# A nanobody against the glycerol operon regulatory protein

The surface this nanobody covers is a patchwork of helix, strand and loop on the glycerol operon regulatory protein of Paenibacillus larvae. Every structure and binding outcome here is a computational prediction, and none comes from an assay.

The target sequence: MTKVVDNMLKTLEKSLDLLEHFTEETPSWGVRELAKKMGLSHSIVYRILATYKKRGYLRQNPDTKKYELGLKFWGFGRLVQVG

The starting nanobody: QVQLVESGGGLVQAGGSLRLSCAASGSDFSPPFMGWYRQAPGKQRDFLAVISKGGDTEYADSVKGRFTISRDNAKNTAYLQMNSLKVEDTAVYYCAAMTISELRISYWGQGTQVTVSS

Modelled complex:
């Protein structure tokens, strides 16, 4: 029971950890760079990035193929904006 | 540190066009998102448009098809092309920028007045 729940949370935790690598100092990441940084396989990182891209949390620059924060975060920012 | 400076506002007849500019100044700051808002007298500040550093855009329904946001990342400048202007577009137009670290609007410009006369 606890072990199964722990595995599900670890996948979510890795996906959230991935987002935290996007900073003002490093605002974009390629798949290979990010996989190396996180110590994860390219396929795992690619799947996470693709999922975030599909849902608008990340976008892929068509020229560099690197990923960066998407417009979904502007939408959330509007909701949490102190008015 | 970072300042947003709007320009391009003014008086224009209904049906006319204006292009607003917003320059972000400060060392090495390149905001992931820049946007435009407006505030008419006695009303709340309303969202108009946003553009990501990569060029993705979103518009408020009230201006979709008439306004176009763009940006020049090399100059850290966002633009708002406003076509088919109506008297109800009269407002102070504000530029806004969001930072990654806070994921909220961290910077506002002083605003530029747009007045549309019939």
């Amino acid at each position: 029971m606890t072990k199964v729940v722990d595995n599900m949370l670890k996948t979510l935790e890795k996906s959230l950890d991935l987002l935290e690598h996007f900073t003002e100092e490093t605002p974009s990441w390629g798949v290979r760079e990010l996989a190396k940084k996180m110590g994860l396989s390219h396929s795992i990182v690619y799947r996470i990035l693709a999922t975030y891209k599909k849902r608008g949390y990340l976008r892929q620059n068509p020229d560099t193929k690197k990923y960066e924060l998407g417009l979904k975060f502007w939408g959330f920012g509007r909701l949490v904006q102190v008015g | 540190q970072v300042q947003l400076v709007e320009s391009g506002g003014g008086l224009v007849q209904a049906g006319g066009s204006l292009r607003l500019s917003c320059a972000a100044s400060g060392s090495d700051f390149s905001p992931p998102f820049m946007g435009w808002y407006r505030q008419a007298p006695g009303k709340q500040r309303d969202f108009l448009a946003v553009i990501s550093k990569g060029g993705d855009t979103e518009y408020a329904d009230s201006v979709k098809g008439r306004f176009t946001i763009s940006r020049d990342n090399a100059k850290n400048t966002a633009y708002l092309q406003m076509n088919s202007l109506k008297v109800e577009d009269t407002a102070v137009y504000y530029c806004a920028a969001m930072t990654i670290s806070e994921l909220r609007i961290s910077y506002w410009g002083q605003g530029t007045q747009v007045t549309v006369s019939s």

Residues are numbered sequentially along each chain, without an antibody numbering scheme. Every substitution is in the binder, and each mutant is made from the running best and compared with it. We begin with a design that has no dependable placement on the target.

## 1. Position 35

Is the G35->D mutant predicted to bind more tightly or more loosely than the starting design? More tightly, and it becomes the running best.

The binder now finds a pose, in which D35 of CDR1 lies against the target's helical W74 and hydrogen-bonds to it. Glycine has no side chain to offer, whereas a carboxylate can accept a bond from the indole NH, which plausibly anchors the complex.

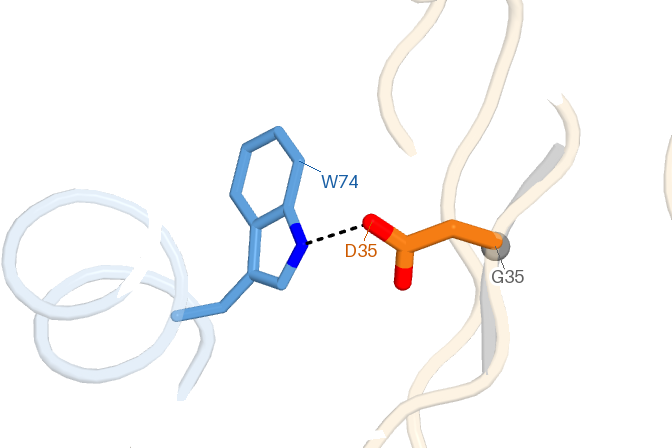
G35->D beside target W74, with the old residue in gray, the new side chain in orange and the target in blue. Each close-up shows one of several predicted models, with close polar atoms joined by dashes; some don't hold up in repeat predictions, and the text doesn't count them.

## 2. Position 104

Up, down or flat: where does predicted binding go after R104->M? Flat, so the running best stays.

Arginine and methionine at this CDR3 position both rest against target Q81. The contact seems to need only a long side chain, with or without a charge.

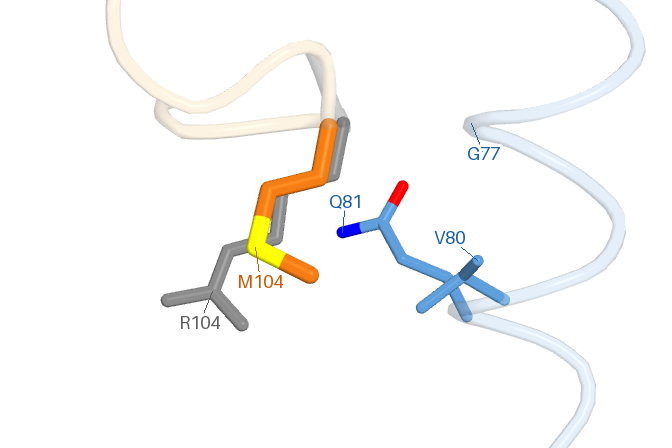
R104->M with target G77, V80 and Q81.

## 3. Positions 33, 54, 100 and 101

Would F33->T, G54->E, I100->H and S101->Y make the modelled binder better or worse? Far worse, and we discard the mutant.

No reliable pose survives. Binder F33 had covered target L69, G70, L71 and W74, while I100 lay against T23, E24, P27 and L69. The binder's backbone bonded to target R59 at position 54, and to E24 at 100 and 101. Making two hydrophobic contact residues polar is a likely cost, though the four substitutions cannot be separated.

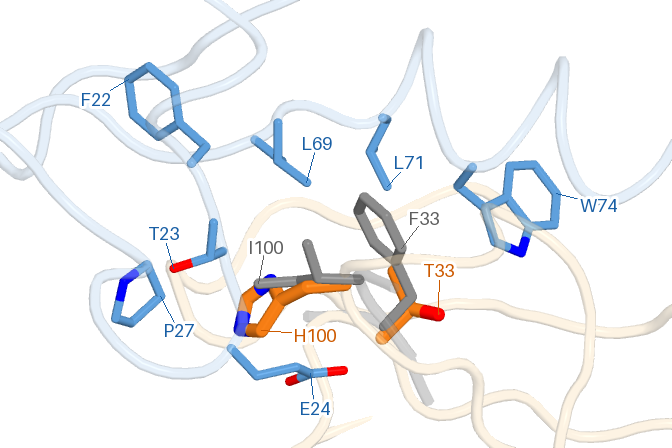
I100->H and F33->T laid onto the earlier pose, near target E24, L69, L71 and W74.

## 4. Positions 33 and 104

Is predicted binding enhanced by F33->V with R104->D? No, it is greatly diminished, and neither is kept.

Again the binder cannot be placed with confidence. Valine is hydrophobic but probably too small to span target L69 through W74 as phenylalanine does. Aspartate also shortens the side chain that reached target Q81, so either could contribute.

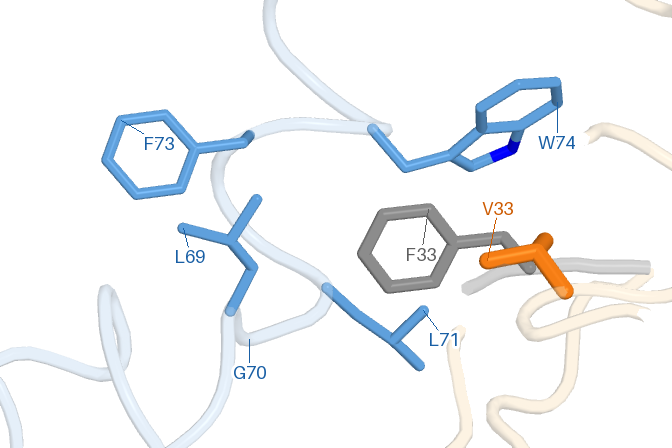
F33->V with target L69, G70, L71, F73 and W74.

## 5. Positions 32, 58 and 104

With P32->L, E58->M and R104->M, do we expect tighter or looser binding? Tighter, and all three enter the running best.

In CDR1, P32 had no lasting contact, but L32 reaches target L69, which binder F33 gives up. In CDR2, E58 lay against target L71, and M58 meets W74 instead. M104 still touches target Q81. Since R104->M alone was neutral, the gain probably comes from the other two, which put hydrophobic side chains on hydrophobic surface.

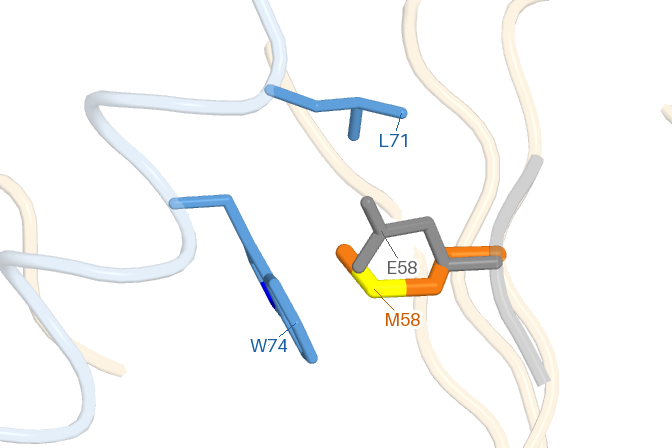
E58->M with target L71 and W74.

## 6. Positions 35, 54, 98 and 103

Does computed binding rise, fall or hold after D35->V, G54->K, M98->Q and L103->H? It falls, and the running best stands.

V35 touches target W74 without the hydrogen bond, although Q98 supplies one where M98 had simply leaned on the ring. K54 forms a salt bridge with target E68 but brings positive charge close to R59. H103 lets go of target F73. The pose shifts: binder M58 gains target L71, but L32 leaves L69, F33 leaves G70, and Y37 loses its bond to R78. The new polar contacts apparently do not repay these losses.

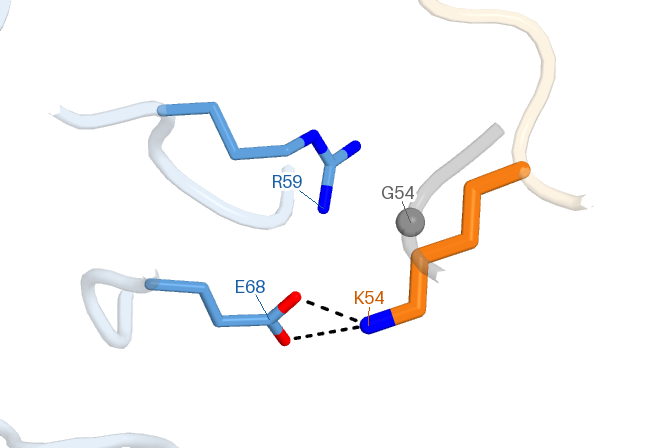
G54->K with target R59 and E68.

## 7. Positions 32, 33, 53 and 54

Suppose we make L32->A, F33->L, K53->L and G54->Q: is the prediction better or worse? Much worse, so none is retained.

The model offers no trustworthy pose. Binder K53 only grazed target P27 and E68, and G54 bonded to R59 through its backbone. Shrinking L32 and F33 together is a reasonable suspect, because it thins the cover over target L69, G70, L71 and W74.

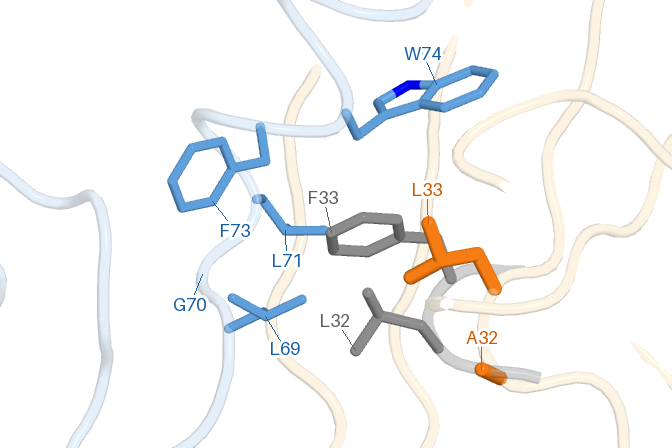
F33->L and L32->A near target L69, G70, L71 and W74.

## 8. Positions 29 and 99

Do F29->Y and T99->R enhance predicted binding? Yes, and this mutant becomes the running best.

Binder F29 had no stable partner, and T99 merely brushed target E24. Now Y29 lies along target E24 and E25, while R99 rests on E24 and forms a salt bridge with it. A polar ring and a positive charge both suit an acidic loop, though we cannot divide the credit.

Binder I100 and S101 lose their backbone bonds to E24. Meanwhile F33 gains target F73, M104 moves from target Q81 to V80, and S106 bonds to Q81.

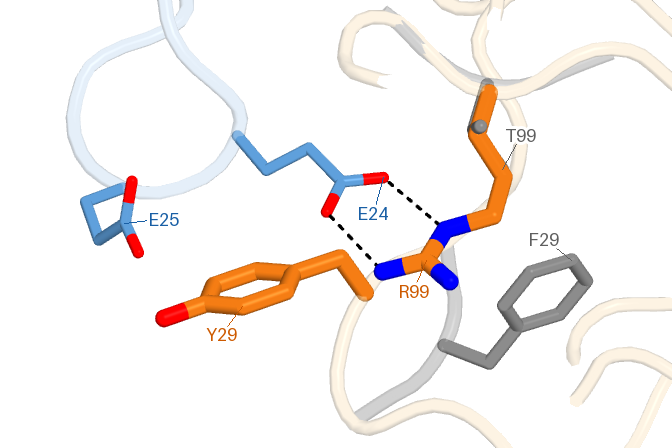
F29->Y and T99->R with target E24 and E25.

## 9. Position 100

Should the I100->F mutant hold the target more tightly or more loosely in the model? Far more loosely, so isoleucine stays.

The ring keeps isoleucine's contacts with target T23, E24 and L69, and adds F22 and P27. Elsewhere, however, binder F33 loses target F73, M98 loses G77 and M104 loses V80, while M104 and I105 engage Q81. The bulkier residue may disturb the fit along the target's helix. Touching more residues locally need not improve the whole interface.

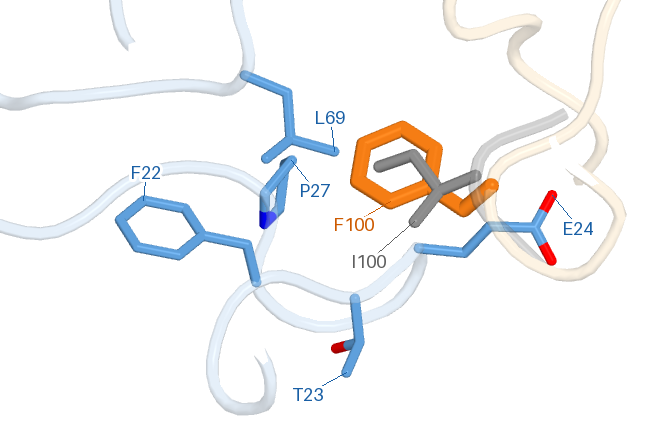
I100->F with target F22, T23, E24, P27 and L69.

## 10. Positions 54, 58 and 100

After G54->R, M58->E and I100->L, is predicted binding up, down or flat? Sharply down, and we set the mutant aside.

No convincing pose emerges. Arginine could bring like charge near target R59, glutamate removes the methionine that met W74, and leucine reshapes the contact with T23, E24 and L69. Any of these might contribute.

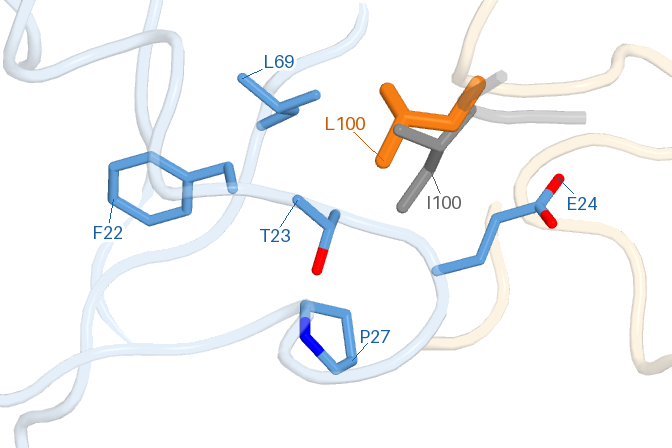
I100->L near target T23, E24, P27 and L69.

## 11. Positions 54, 98 and 100

Would G54->S, M98->F and I100->L help or hurt predicted binding? They hurt it badly and are dropped.

S54 keeps the backbone bond to target R59 and adds hydrogen bonds to R59 and E68. But F98 touches only W74, where methionine also reached G77 and R78. L100 retains target T23 and L69, trading close packing with E24 for a backbone bond. Binder Y29, F33 and M104 lose target E25, F73 and V80, respectively. Side-chain shape in CDR3 seems to matter even when hydrophobicity is preserved.

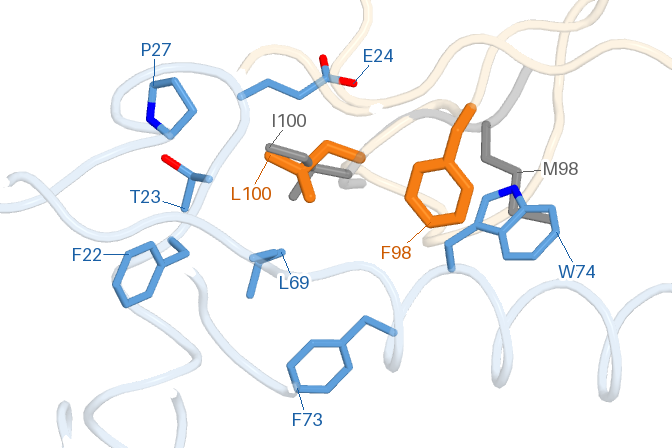
I100->L and M98->F near target T23, E24, L69 and W74.

## 12. Positions 29, 56 and 105

Is modelled binding strengthened by Y29->W, D56->E and I105->L? No, it is weakened, and the running best is unchanged.

W29 only skims target E24, where tyrosine lay against both E24 and E25. In CDR2, E56 still touches target R59 and L71 but loses aspartate's salt bridge to R59, perhaps because it is too long. L105 gives up a faint contact with target Q81. A new bond from binder S101 to E24 apparently cannot compensate.

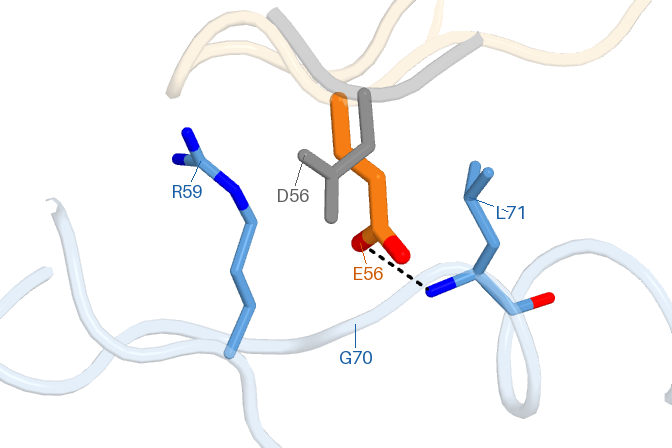
D56->E with target R59, G70 and L71.

## 13. Positions 33, 52, 54 and 99

Do we predict a tighter or looser complex with F33->Y, S52->Y, G54->S and R99->N? A much looser one, and we keep none of them.

The binder has no settled placement. Y33 would bring a hydroxyl to the target's nonpolar L71, F73 and W74, and Y52 adds bulk where serine just reached R59 and L71. N99 cannot form the salt bridge to target E24. S54 has allowed a pose before, so suspicion falls mainly on the others.

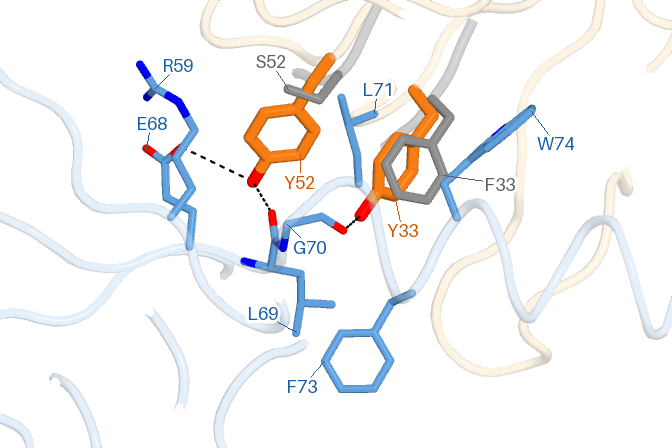
F33->Y and S52->Y near target R59, L71, F73 and W74.

## 14. Positions 33 and 56

Which way, if any, does computed binding move with F33->S and D56->G? Steeply down, and both are rejected.

The pose again becomes uncertain. Serine removes the binder's ring from target G70, L71, F73 and W74, while glycine removes the salt bridge to R59 and the contact with L71. Losing both side chains probably leaves too little to position the binder.

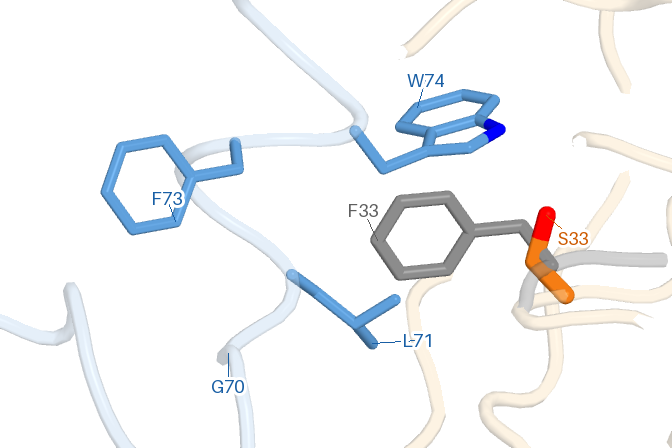
F33->S with target G70, L71, F73 and W74.

## 15. Positions 28, 54, 96 and 105

Would D28->T, G54->F, A96->N and I105->L give a better or worse predicted binder? Better, and all four pass into the running best.

G54 offered a backbone bond to target R59, whereas F54 spreads across P27, R59 and E68. An uncharged ring can lie against proline and the aliphatic stems of charged residues. Binder positions 28 and 96 have no persistent target contact before or after, and 105 still only brushes Q81. F54 is therefore the likeliest contributor, although it is not tested alone. Binder S106 also settles against target Q81, and F33 loses G70.

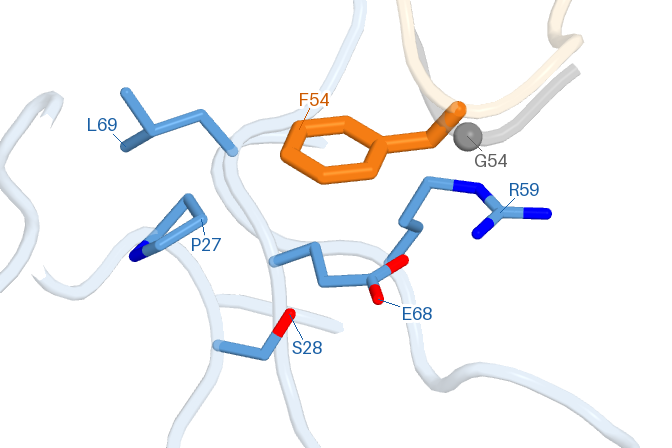
G54->F near target P27, R59 and E68.

## 16. Positions 54, 101 and 105

Do F54->K, S101->R and L105->V improve predicted binding? No, they greatly reduce it and are not carried forward.

No credible pose remains. Binder S101 and L105 had only marginal contacts, with target E24 and Q81. Lysine removes the ring from target P27, R59 and E68 and may repel R59, though the added bulk of R101 could also interfere.

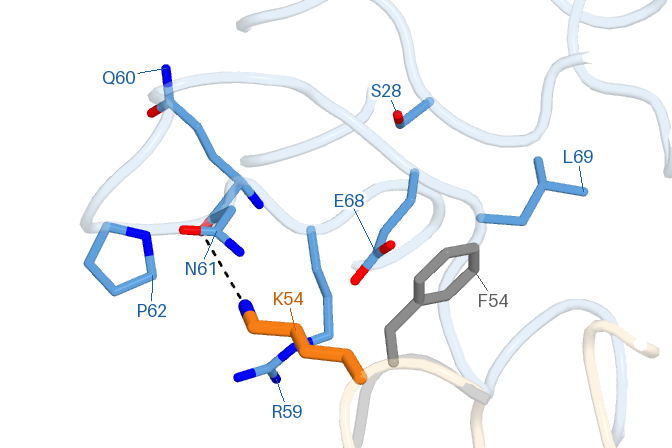
F54->K near target R59, N61 and E68.

## 17. Positions 35, 54 and 103

Is the mutant with D35->N, F54->M and L103->F expected to bind more tightly or more loosely? Far more loosely, so the running best holds.

N35 preserves the hydrogen bond to target W74. M54 keeps target R59 and E68 but exchanges P27 for N61. F103 abandons target F73 and bonds to Q81 through its backbone, while binder M98 loses G77. The lost nonpolar contacts may explain the decline, but a weaker bond from neutral asparagine remains possible.

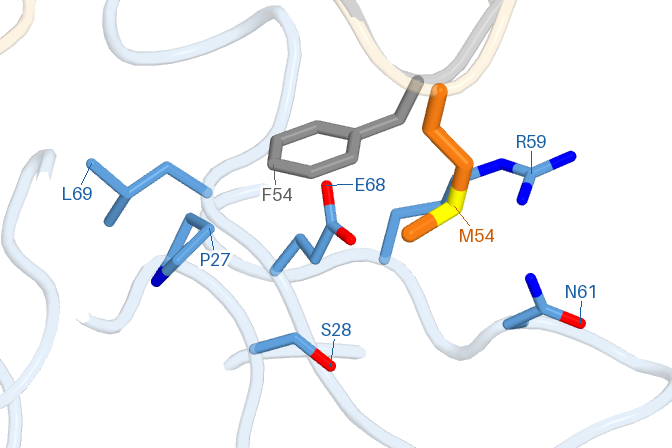
F54->M near target P27, R59, N61 and E68.

## What this target wants

The overall best is mutant 15. It is predicted to bind far better than the start, with moderate confidence in its interface.

Its sequence: QVQLVESGGGLVQAGGSLRLSCAASGSTYSPLFMDWYRQAPGKQRDFLAVISKFGDTMYADSVKGRFTISRDNAKNTAYLQMNSLKVEDTAVYYCNAMRISELMLSYWGQGTQVTVSS

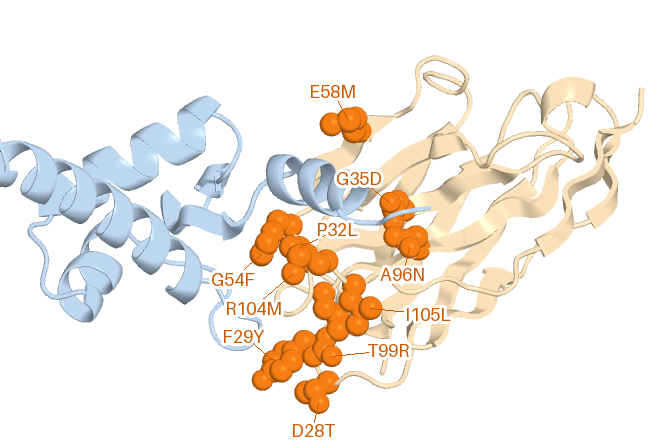
The final complex, with the target in pale blue, the binder in pale orange and side chains that differ from the start as orange spheres.

The predictions favor a hydrophobic center over target L69, L71, F73 and W74, supplied by binder L32, F33, V50, M58, M98 and L103. Within it, they favor a hydrogen-bond acceptor for W74, and aspartate at binder position 35 is the one gain traced to a single substitution. Framework F47 also meets target W74 and R78, and Y37 bonds to R78.

Around that center, the predictions favor matched charges, with binder R99 at target E24 and the short D56 at R59. They also favor tyrosine at 29 along the acidic loop, phenylalanine at 54 across target P27, R59 and E68, and isoleucine at 100 against T23, E24 and L69. Binder M104 and S106 hold the edge at target V80 and Q81.

The clearest thing to avoid is phenylalanine at binder position 100. The predictions also discourage replacing F33, putting positive charge at 54, and altering D56, M98 or L103, although those substitutions always come with others. They favor side chains that add contact while leaving the fit along the target's helix intact.